# Exploring a nanobody's interface with HypA

The target is hydrogenase maturation factor HypA from Ignicoccus hospitalis.

Target sequence: MHEASYALTIVDTVMEALKKEGLENVKVTKVIIKIGELSLVDPVALRNAFEAYSLGSPLEGAELEIEVVPSKFVCKRCGHEWTFKDVYPELKANIPVIHLYPHLVKDLLKCPKCNSSEVEIVQGTEFVIEGFEYQESNE

Starting nanobody, numbered sequentially along its chain: EVQLVESGGGVVQPGGSLRLSCVASRIGRNLLTMAWYRQTPGNQRDWLATITARGSTNYADSVKGRFTVSRDNAKNTVYLQMNSLRPEDTALYYCRDEIFDYWGQGTLVTVSS

Modelled complex:
């Protein structure tokens, strides 16, 4: 499962950092990630998977702060730049919705101006664990 | 976006002292293992000191006994106390997050009469 794989990676990375730092007895309160919209992640599903994988660990109950990076493309042939919103303005929502329309991603890989398939993805494929917050759990 | 900000650099006479600070700009993010480096023009960055989240420290031989790394976790800040400064300590000083691989932009220290 796509979101489950990301969630497992997040938990494992934070757990390894805790072990390395001698912080096995802390309570993690927040984990911060940056993820590109072209990952097609449903943020709700990702938070649910993270919550499930965090049970019984120092991460139990931690907030998952998700920063979604919008997609951006450049045509190598003509230099035109576009985003998901530029191509599908009718799908303008206040939250990222591209994961609901995975079949449209291939249309983003064709220049809307010159129809060339020589397209570079400039951003929107990121997956970065930026850090986390913790508190001492044995007061 | 996470950003490390160094401060406290300046001009000081030989034998003088400076205290450098490094703070993360993102509110609520705890600092883990942090390190100080320095760089002179045309050279690679040299490691100076490391401090873990729990406060364990390690130093390069070139600065051991003169430099002290410390932290204030309540302020999300790491410090480098530099004593008995020499002209060869003149450099751009950087802090680095050793766990998530972030660098600051550096603060300049000049030791000259």
């Amino acid at each position: 499962m796509h979101e489950a794989s990301y969630a497992l990676t997040i938990v494992d990375t934070v757990m390894e950092a805790l072990k390395k730092e001698g912080l096995e007895n802390v309570k993690v309160t927040k984990v911060i990630i940056k993820i590109g919209e072209l990952s097609l992640v449903d943020p709700v599903a990702l938070r649910n998977a993270f919550e499930a994988y965090s049970l019984g660990s120092p991460l139990e109950g931690a907030e998952l702060e998700i920063e979604v990076v919008p997609s951006k493309f450049v045509c190598k042939r003509c230099g035109h730049e576009w985003t998901f919103k530029d191509v599908y303005p009718e799908l303008k929502a206040n939250i990222p919705v591209i994961h609901l329309y995975p079949h449209l991603v291939k249309d983003l890989l064709k220049c809307p101006k010159c129809n060339s398939s020589e397209v570079e993805i400039v951003q929107g494929t990121e997956f970065v664990i930026e850090g986390f917050e913790y508190q001492e759990s044995n007061e | 976006e996470v950003q490390l900000v160094e401060s406290g650099g300046g001009v000081v006479q030989p034998g003088g002292s400076l205290r450098l600070s490094c703070v993360a700009s993102r509110i609520g993010r705890n600092l883990l293992t942090m390190a100080w480096y320095r760089q002179t023009p045309g050279n690679q960055r040299d490691w100076l000191a490391t401090i873990t989240a729990r406060g364990s420290t390690n130093y390069a031989d070139s600065v051991k006994g003169r430099f002290t790394v410390s932290r204030d976790n309540a302020k999300n800040t790491v410090y480098l106390q530099m004593n008995s400064l020499r002209p060869e300590d003149t450099a751009l000083y950087y802090c680095r997050d050793e766990i998530f691989d972030y660098w600051g932009q550096g603060t300049l220290v000049t030791v000259s009469s």

All structures and binding outcomes here are computed predictions, and none has been checked by experiment.

## N30Q+A53S

Could N30Q+A53S weaken the interaction with HypA? Yes, it is predicted to. In the starting nanobody, N30 of CDR1 hydrogen-bonds to the target backbone at F132 and Y134, while A53 of CDR2 rests against target E21 and bonds to it through its own backbone. The variant finds no reliable placement, so we cannot tell whether the longer amide or the added hydroxyl is responsible. The starting design remains the parent, the one we build on.

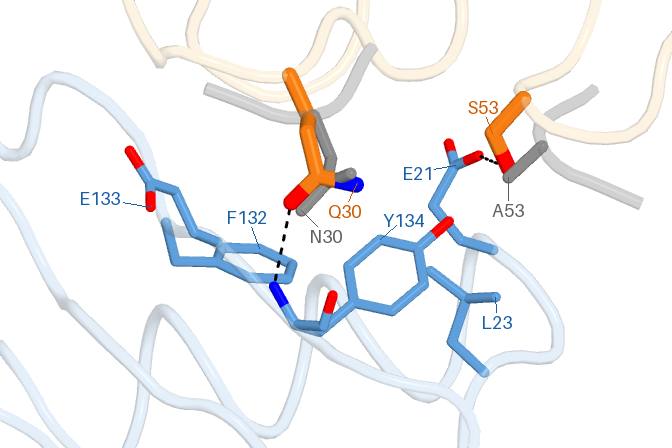
N30Q+A53S near target E21, F132 and Y134, with old side chains in gray, new ones in orange and target residues in blue. Throughout, dashed lines are the polar contacts of just the one model drawn; the description keeps to bonds found in a majority of the models.

## F100W+Y102R

Is F100W+Y102R a stronger binder? Yes, it is modelled as stronger. In CDR3, F100 lies on the target strand from I129 to F132, and the larger tryptophan also reaches T13 on a target helix. Binder Y102 only grazes HypA, whereas arginine hydrogen-bonds to the backbone of target E130. Either gain may outweigh the loss of the backbone bond between binder N30 and target F132. Both replacements are carried forward.

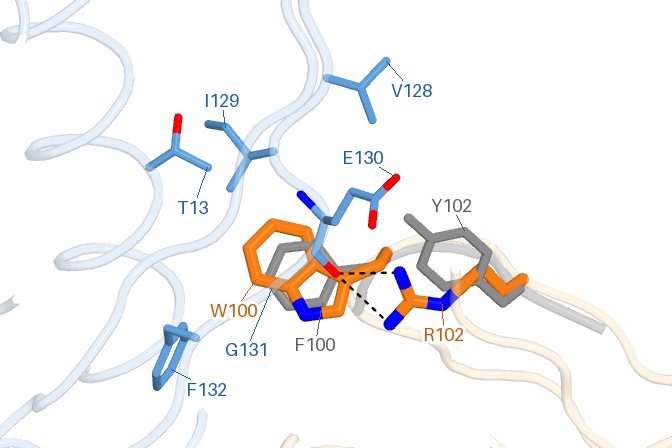
F100W+Y102R beside target T13 and V128 through F132.

## A53V+R102Y

If we made A53V+R102Y, would the nanobody lose grip? Yes, its predicted grip loosens. Valine keeps alanine's contact with target L23 but loses both the contact and the hydrogen bond with E21, perhaps because its branched side chain fits poorly. Tyrosine still bonds to the backbone of target E130, though without a positive charge to complement that acid. Either replacement could be costly, and we keep the parent.

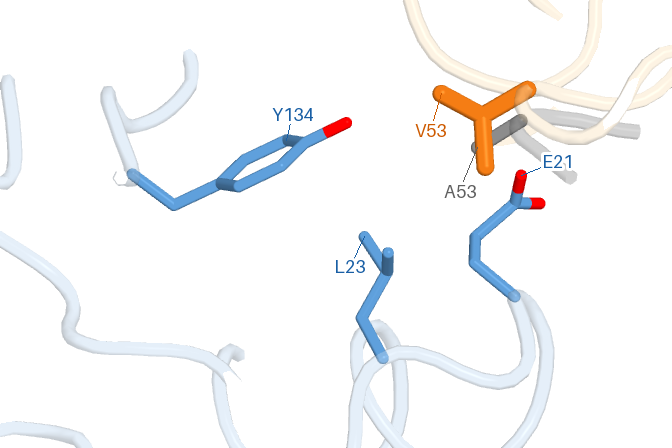
A53V with target E21, L23 and Y134.

## R54G

What does R54G do to affinity? It lowers the computed affinity sharply. R54 in CDR2 does several jobs: it hydrogen-bonds to the backbone of target G22, leans on L23 and forms a salt bridge with E136. Glycine has no side chain for this work, and the variant cannot be placed with confidence. The arginine is probably an anchor, and it stays.

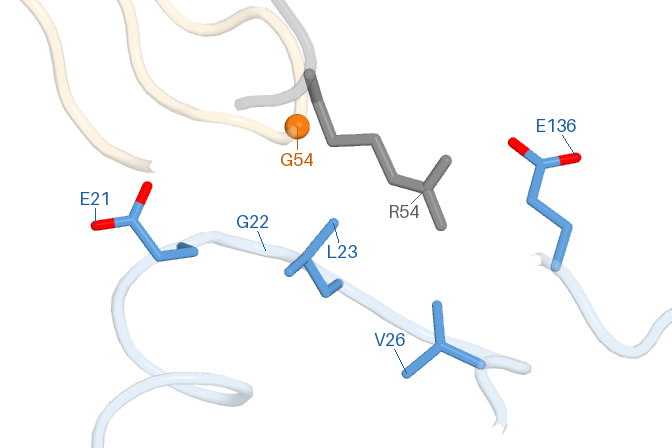
R54G with target G22, L23 and E136.

## R29S+L32T

Could R29S+L32T weaken the interaction? Yes, weaker binding is expected, so the parent stands. Binder R29 touches target I32 and pairs its charge with E130, while the short serine merely brushes target E133. Threonine retains the contacts of binder L32 with target E21 and F132, but offers less hydrophobic surface. Lost reach, poorer packing or both could explain the result.

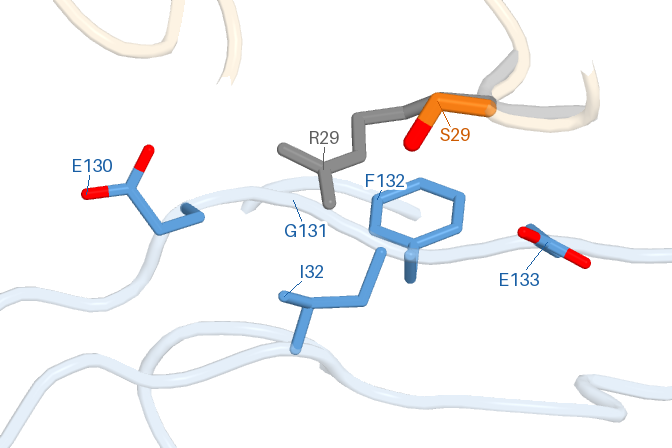
R29S with target I32, E130 and E133.

## R26L+I99V

Does R26L+I99V make a stronger binder? Yes, the prediction is stronger binding. The local contacts do not explain why: leucine gives up the salt bridge from binder R26 to target E65, and valine only skims target E21, where isoleucine sits firmly. The benefit may be indirect, since binder R29 now settles against target G131 and F132, and binder N30 regains its backbone bond to F132. This variant becomes the parent.

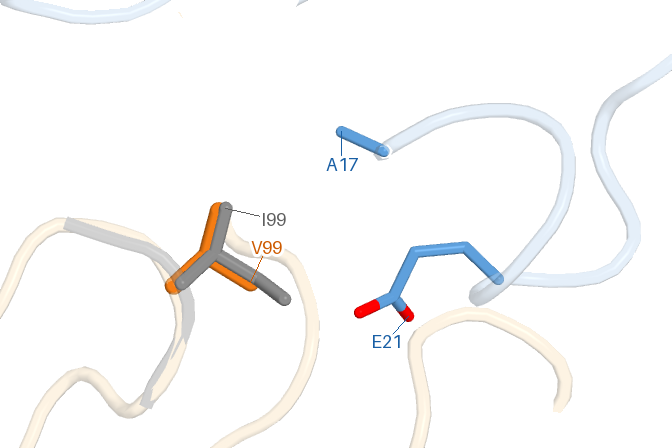
I99V with target A17 and E21.

## G28L+T52I

Would G28L+T52I loosen the nanobody's grip? Yes, the modelled grip is far looser. Binder G28 and T52 both sit at the edge of contact, and neither larger replacement gains a firm hold. Meanwhile, binder R29 leaves target G131 and F132, and binder N30 loses its backbone bond to F132. Glycine may permit a CDR1 shape that leucine resists, although T52I could contribute too. Neither is kept.

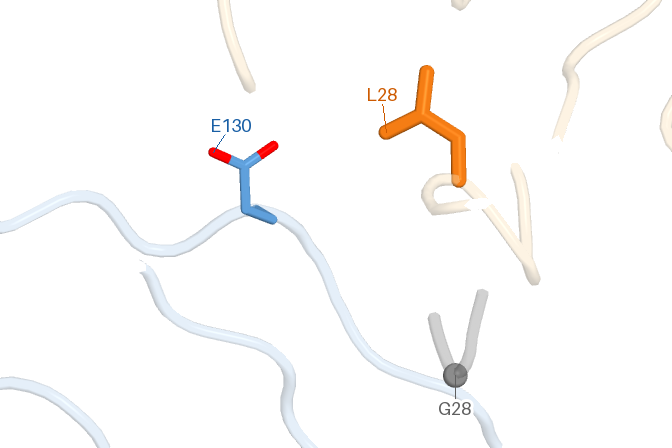
G28L near target E130, with the parent laid onto the variant's pose.

## A53S

How does A53S alone affect affinity? It lowers predicted affinity. Serine preserves the backbone bond to target E21 and trades alanine's packing for another hydrogen bond to that residue. A hydroxyl must shed water to make such a bond, and here the exchange may not repay the loss of a snug methyl group. The parent keeps alanine.

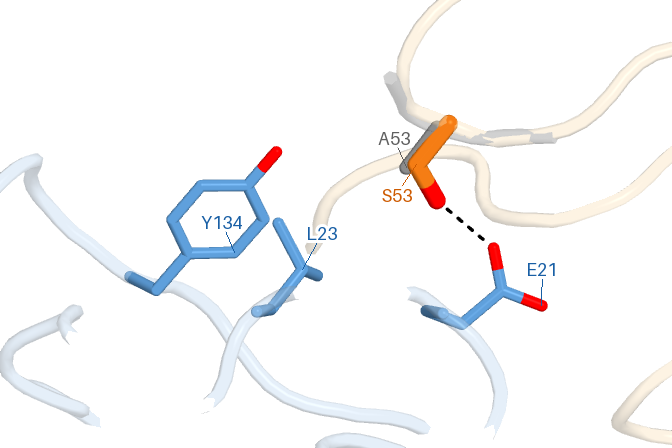
A53S with target E21, L23 and Y134.

## R29N+R102G

Might R29N+R102G weaken the interaction? Yes, it is computed to be weaker. In the parent, both arginines form salt bridges with target E130. Asparagine bonds to the backbone of E130 and stays against target G131 and F132, but glycine makes no lasting contact. Removing both positive partners of that glutamate is a plausible cause, and we retain the parent.

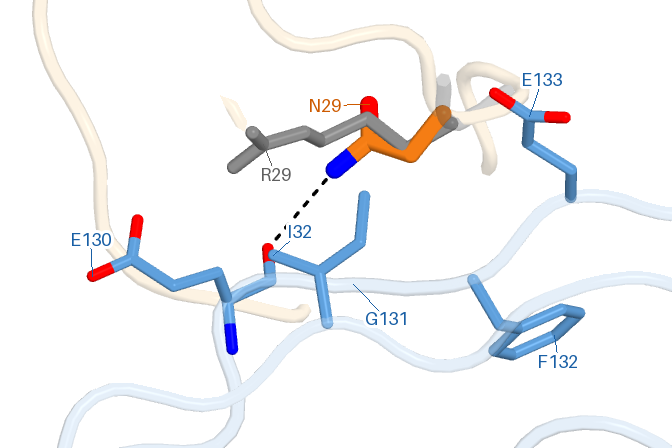
R29N with target I32 and E130 through E133.

## T52F+W100M

Is T52F+W100M a stronger binder? No, it is predicted to be much weaker, with no dependable bound arrangement. Methionine puts a flexible chain where the broad ring of binder W100 covers target T13, I129, G131 and F132. Phenylalanine adds bulk where binder T52 only just reaches target E21. Lost packing and crowding are both possible, and neither replacement goes forward.

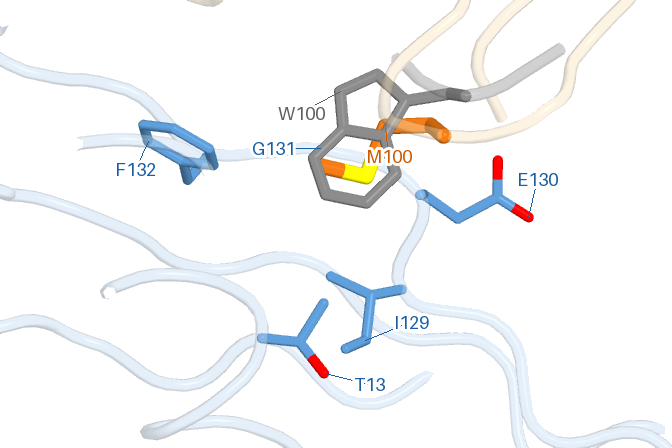
W100M with target T13 and I129 through F132.

## I27R

If we made I27R, would the nanobody lose grip? No, its expected grip stays about the same. Binder I27 makes only glancing contact with target I32, and arginine finds no steady partner. This side chain seems to contribute little to the interface, which would explain why such different chemistry is tolerated. The parent is unchanged.

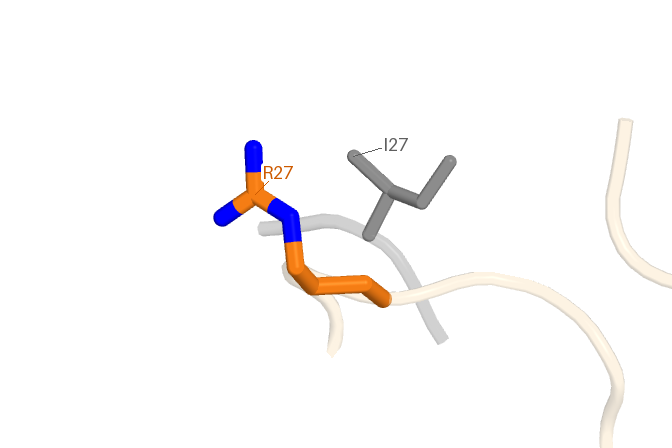
I27R, with no target residue near enough to be drawn.

## R29L+W100F

What does R29L+W100F do to affinity? It leaves the modelled affinity roughly unchanged. Leucine loses the salt bridge to target E130 but covers the same residues as arginine: I32, E130, G131 and F132. Phenylalanine holds the target strand while giving up T13, and binder V2 gains contact with target E130. Preserved packing may be enough here, even without that salt bridge. With no clear gain, we keep the parent.

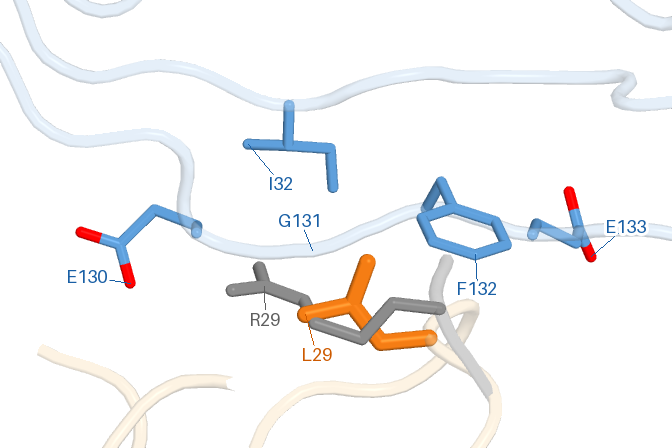
R29L with target I32 and E130 through E133.

## N30A

Could N30A weaken the interaction? That is unlikely, as predicted binding stays similar. Alanine loses asparagine's hydrogen bond to the backbone of target Y134, yet still touches that residue and keeps the backbone pairing with target F132. Binder R29 also slips off F132. The amide therefore looks dispensable, but removing it brings no advantage, and the parent stands.

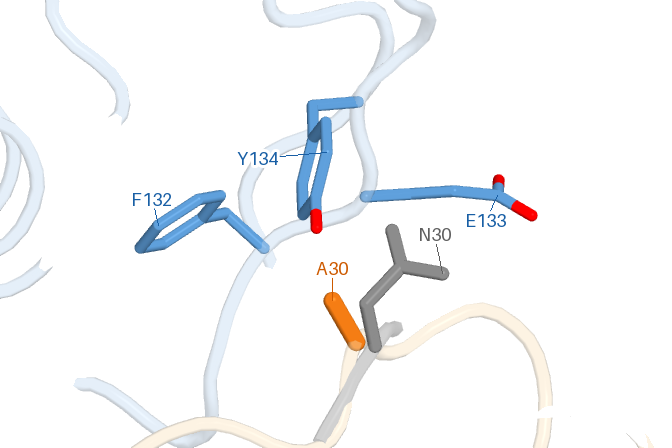
N30A with target F132, E133 and Y134.

## R29L+W100Y

Does R29L+W100Y bind more strongly? No, it is computed to bind far more weakly, and no trustworthy placement emerges. In the parent, both positions lie against the target strand around G131 and F132. Compare the tolerated R29L+W100F, which differs from this variant only by a hydroxyl on the ring. That polar group may be hard to accommodate against the strand, though we have no contacts to confirm it. We stay with the parent.

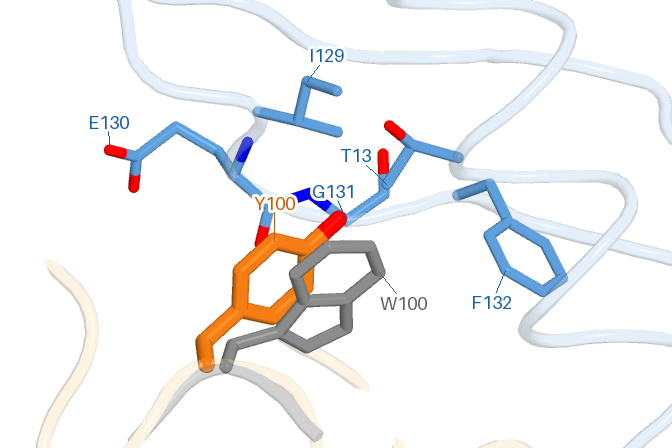
W100Y with target T13 and I129 through F132, with the variant laid onto the parent's pose.

## L32F+T33Y

Would L32F+T33Y cost the nanobody grip? Yes, a great deal in the prediction. Binder L32 fits against target E21 and F132, while binder T33 hydrogen-bonds to E21 through both backbone and side chain. With aromatic rings at both positions, the complex has no convincing arrangement. The rings may crowd the site, and tyrosine holds its hydroxyl much farther out than threonine does. Both are set aside.

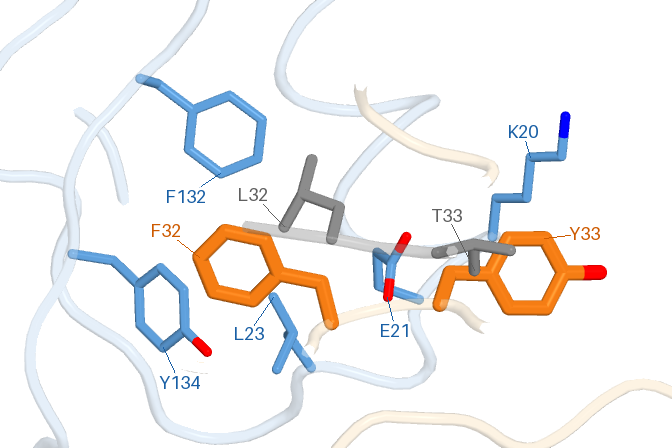
L32F+T33Y with target E21, L23, F132 and Y134.

## R29W+A53L

What happens to affinity with R29W+A53L? The expected affinity falls steeply, and the variant's position on HypA is uncertain. A rigid ring replaces the arginine paired with target E130, and leucine replaces the small alanine beside target E21. Crowding at binder position 53 would agree with the earlier valine variant, but neither case isolates it. The parent is retained.

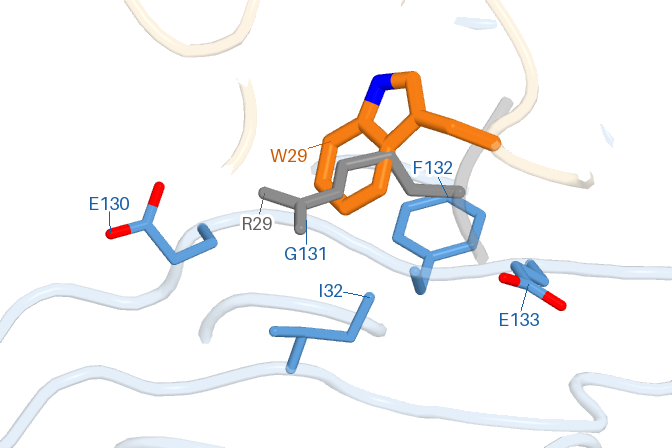
R29W with target I32 and E130 through E133.

## G28D+R102Y

Could G28D+R102Y weaken the interaction? Yes, the modelled interaction is weaker. Where binder G28 only brushes HypA, aspartate brings a negative charge close to target E65. Tyrosine gives up arginine's salt bridge and hydrogen bond to target E130 and scarcely reaches it. Added repulsion and lost attraction may both matter, and neither replacement is adopted.

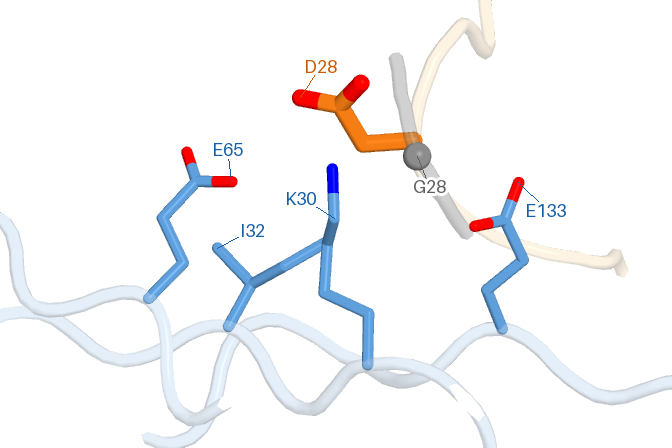
G28D with target K30, I32, E65 and E133.

## N30Y

Is N30Y a stronger binder? Yes, it is predicted to be stronger. Tyrosine leaves asparagine's partners, target F132 and Y134, to bond with the backbone of E130 and rest on G131. Its CDR1 neighbours change partners too: binder L26 now meets target I32 and E133, and the backbone of binder G28 bonds to E133. Binder R29 gives up target I32, G131 and the E130 salt bridge. The gain probably reflects a rearranged loop as well as the ring itself, and N30Y is carried forward.

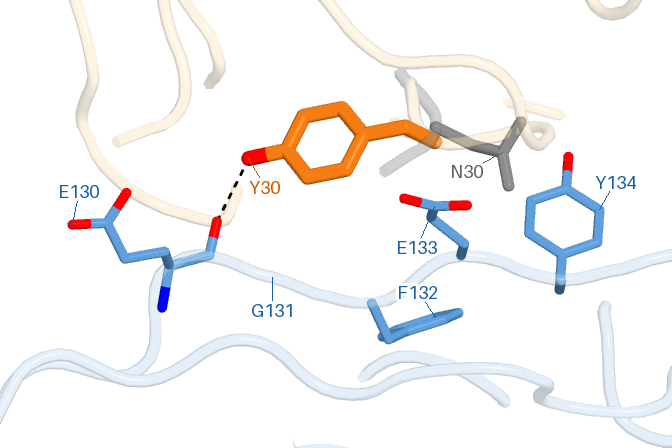
N30Y with target E130 through Y134.

## R26L+N30Y+I99V+F100W+Y102R

These replacements together give the best design overall. Its modelled interface is confident, and its predicted binding is far better than that of the starting nanobody.

Final sequence: EVQLVESGGGVVQPGGSLRLSCVASLIGRYLLTMAWYRQTPGNQRDWLATITARGSTNYADSVKGRFTVSRDNAKNTVYLQMNSLRPEDTALYYCRDEVWDRWGQGTLVTVSS

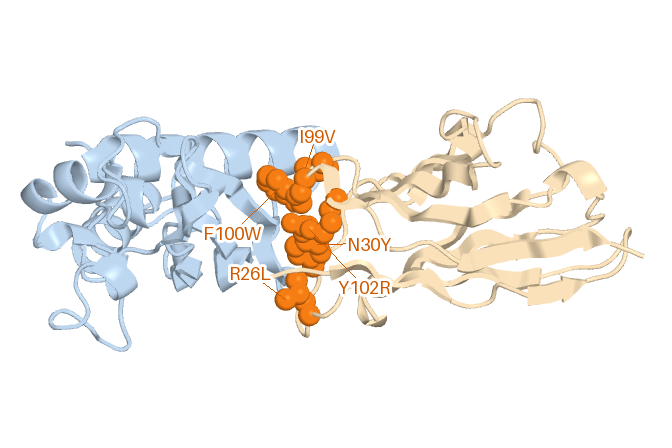
The final complex, with HypA in pale blue, the nanobody in pale orange and side chains that differ from the start as orange spheres.

## What does HypA want from a binder?

The predictions favor covering the target stretch from I129 to Y134. At binder position 100, they favor a broad aromatic ring: tryptophan spans that strand and target T13 and A17, while phenylalanine is tolerated alongside R29L. At position 102, arginine supplies both a salt bridge to target E130 and a hydrogen bond to its backbone.

In CDR1, they favor tyrosine at position 30, supported by hydrophobic L26 and flexible G28. Backbone bonding is prominent here: in the final design, binder G28 bonds to target E133, and binder R29 pairs with the backbone of target Y134.

Around target E21, they favor keeping binder L32 for packing, T33 for its short hydrogen-bonding side chain and A53 for its small nonpolar one. Next door, the long, positive R54 links target G22, L23 and E136.

The clearest things to avoid in the binder are glycine at 54, serine at 53 and tyrosine at 100, the last seen alongside R29L. Less certainly, because the replacements come in pairs, the predictions also disfavor extra bulk at 28, 32, 33, 52 and 53, methionine at 100, an acid near target E65, and losing the positive charge at binder position 102.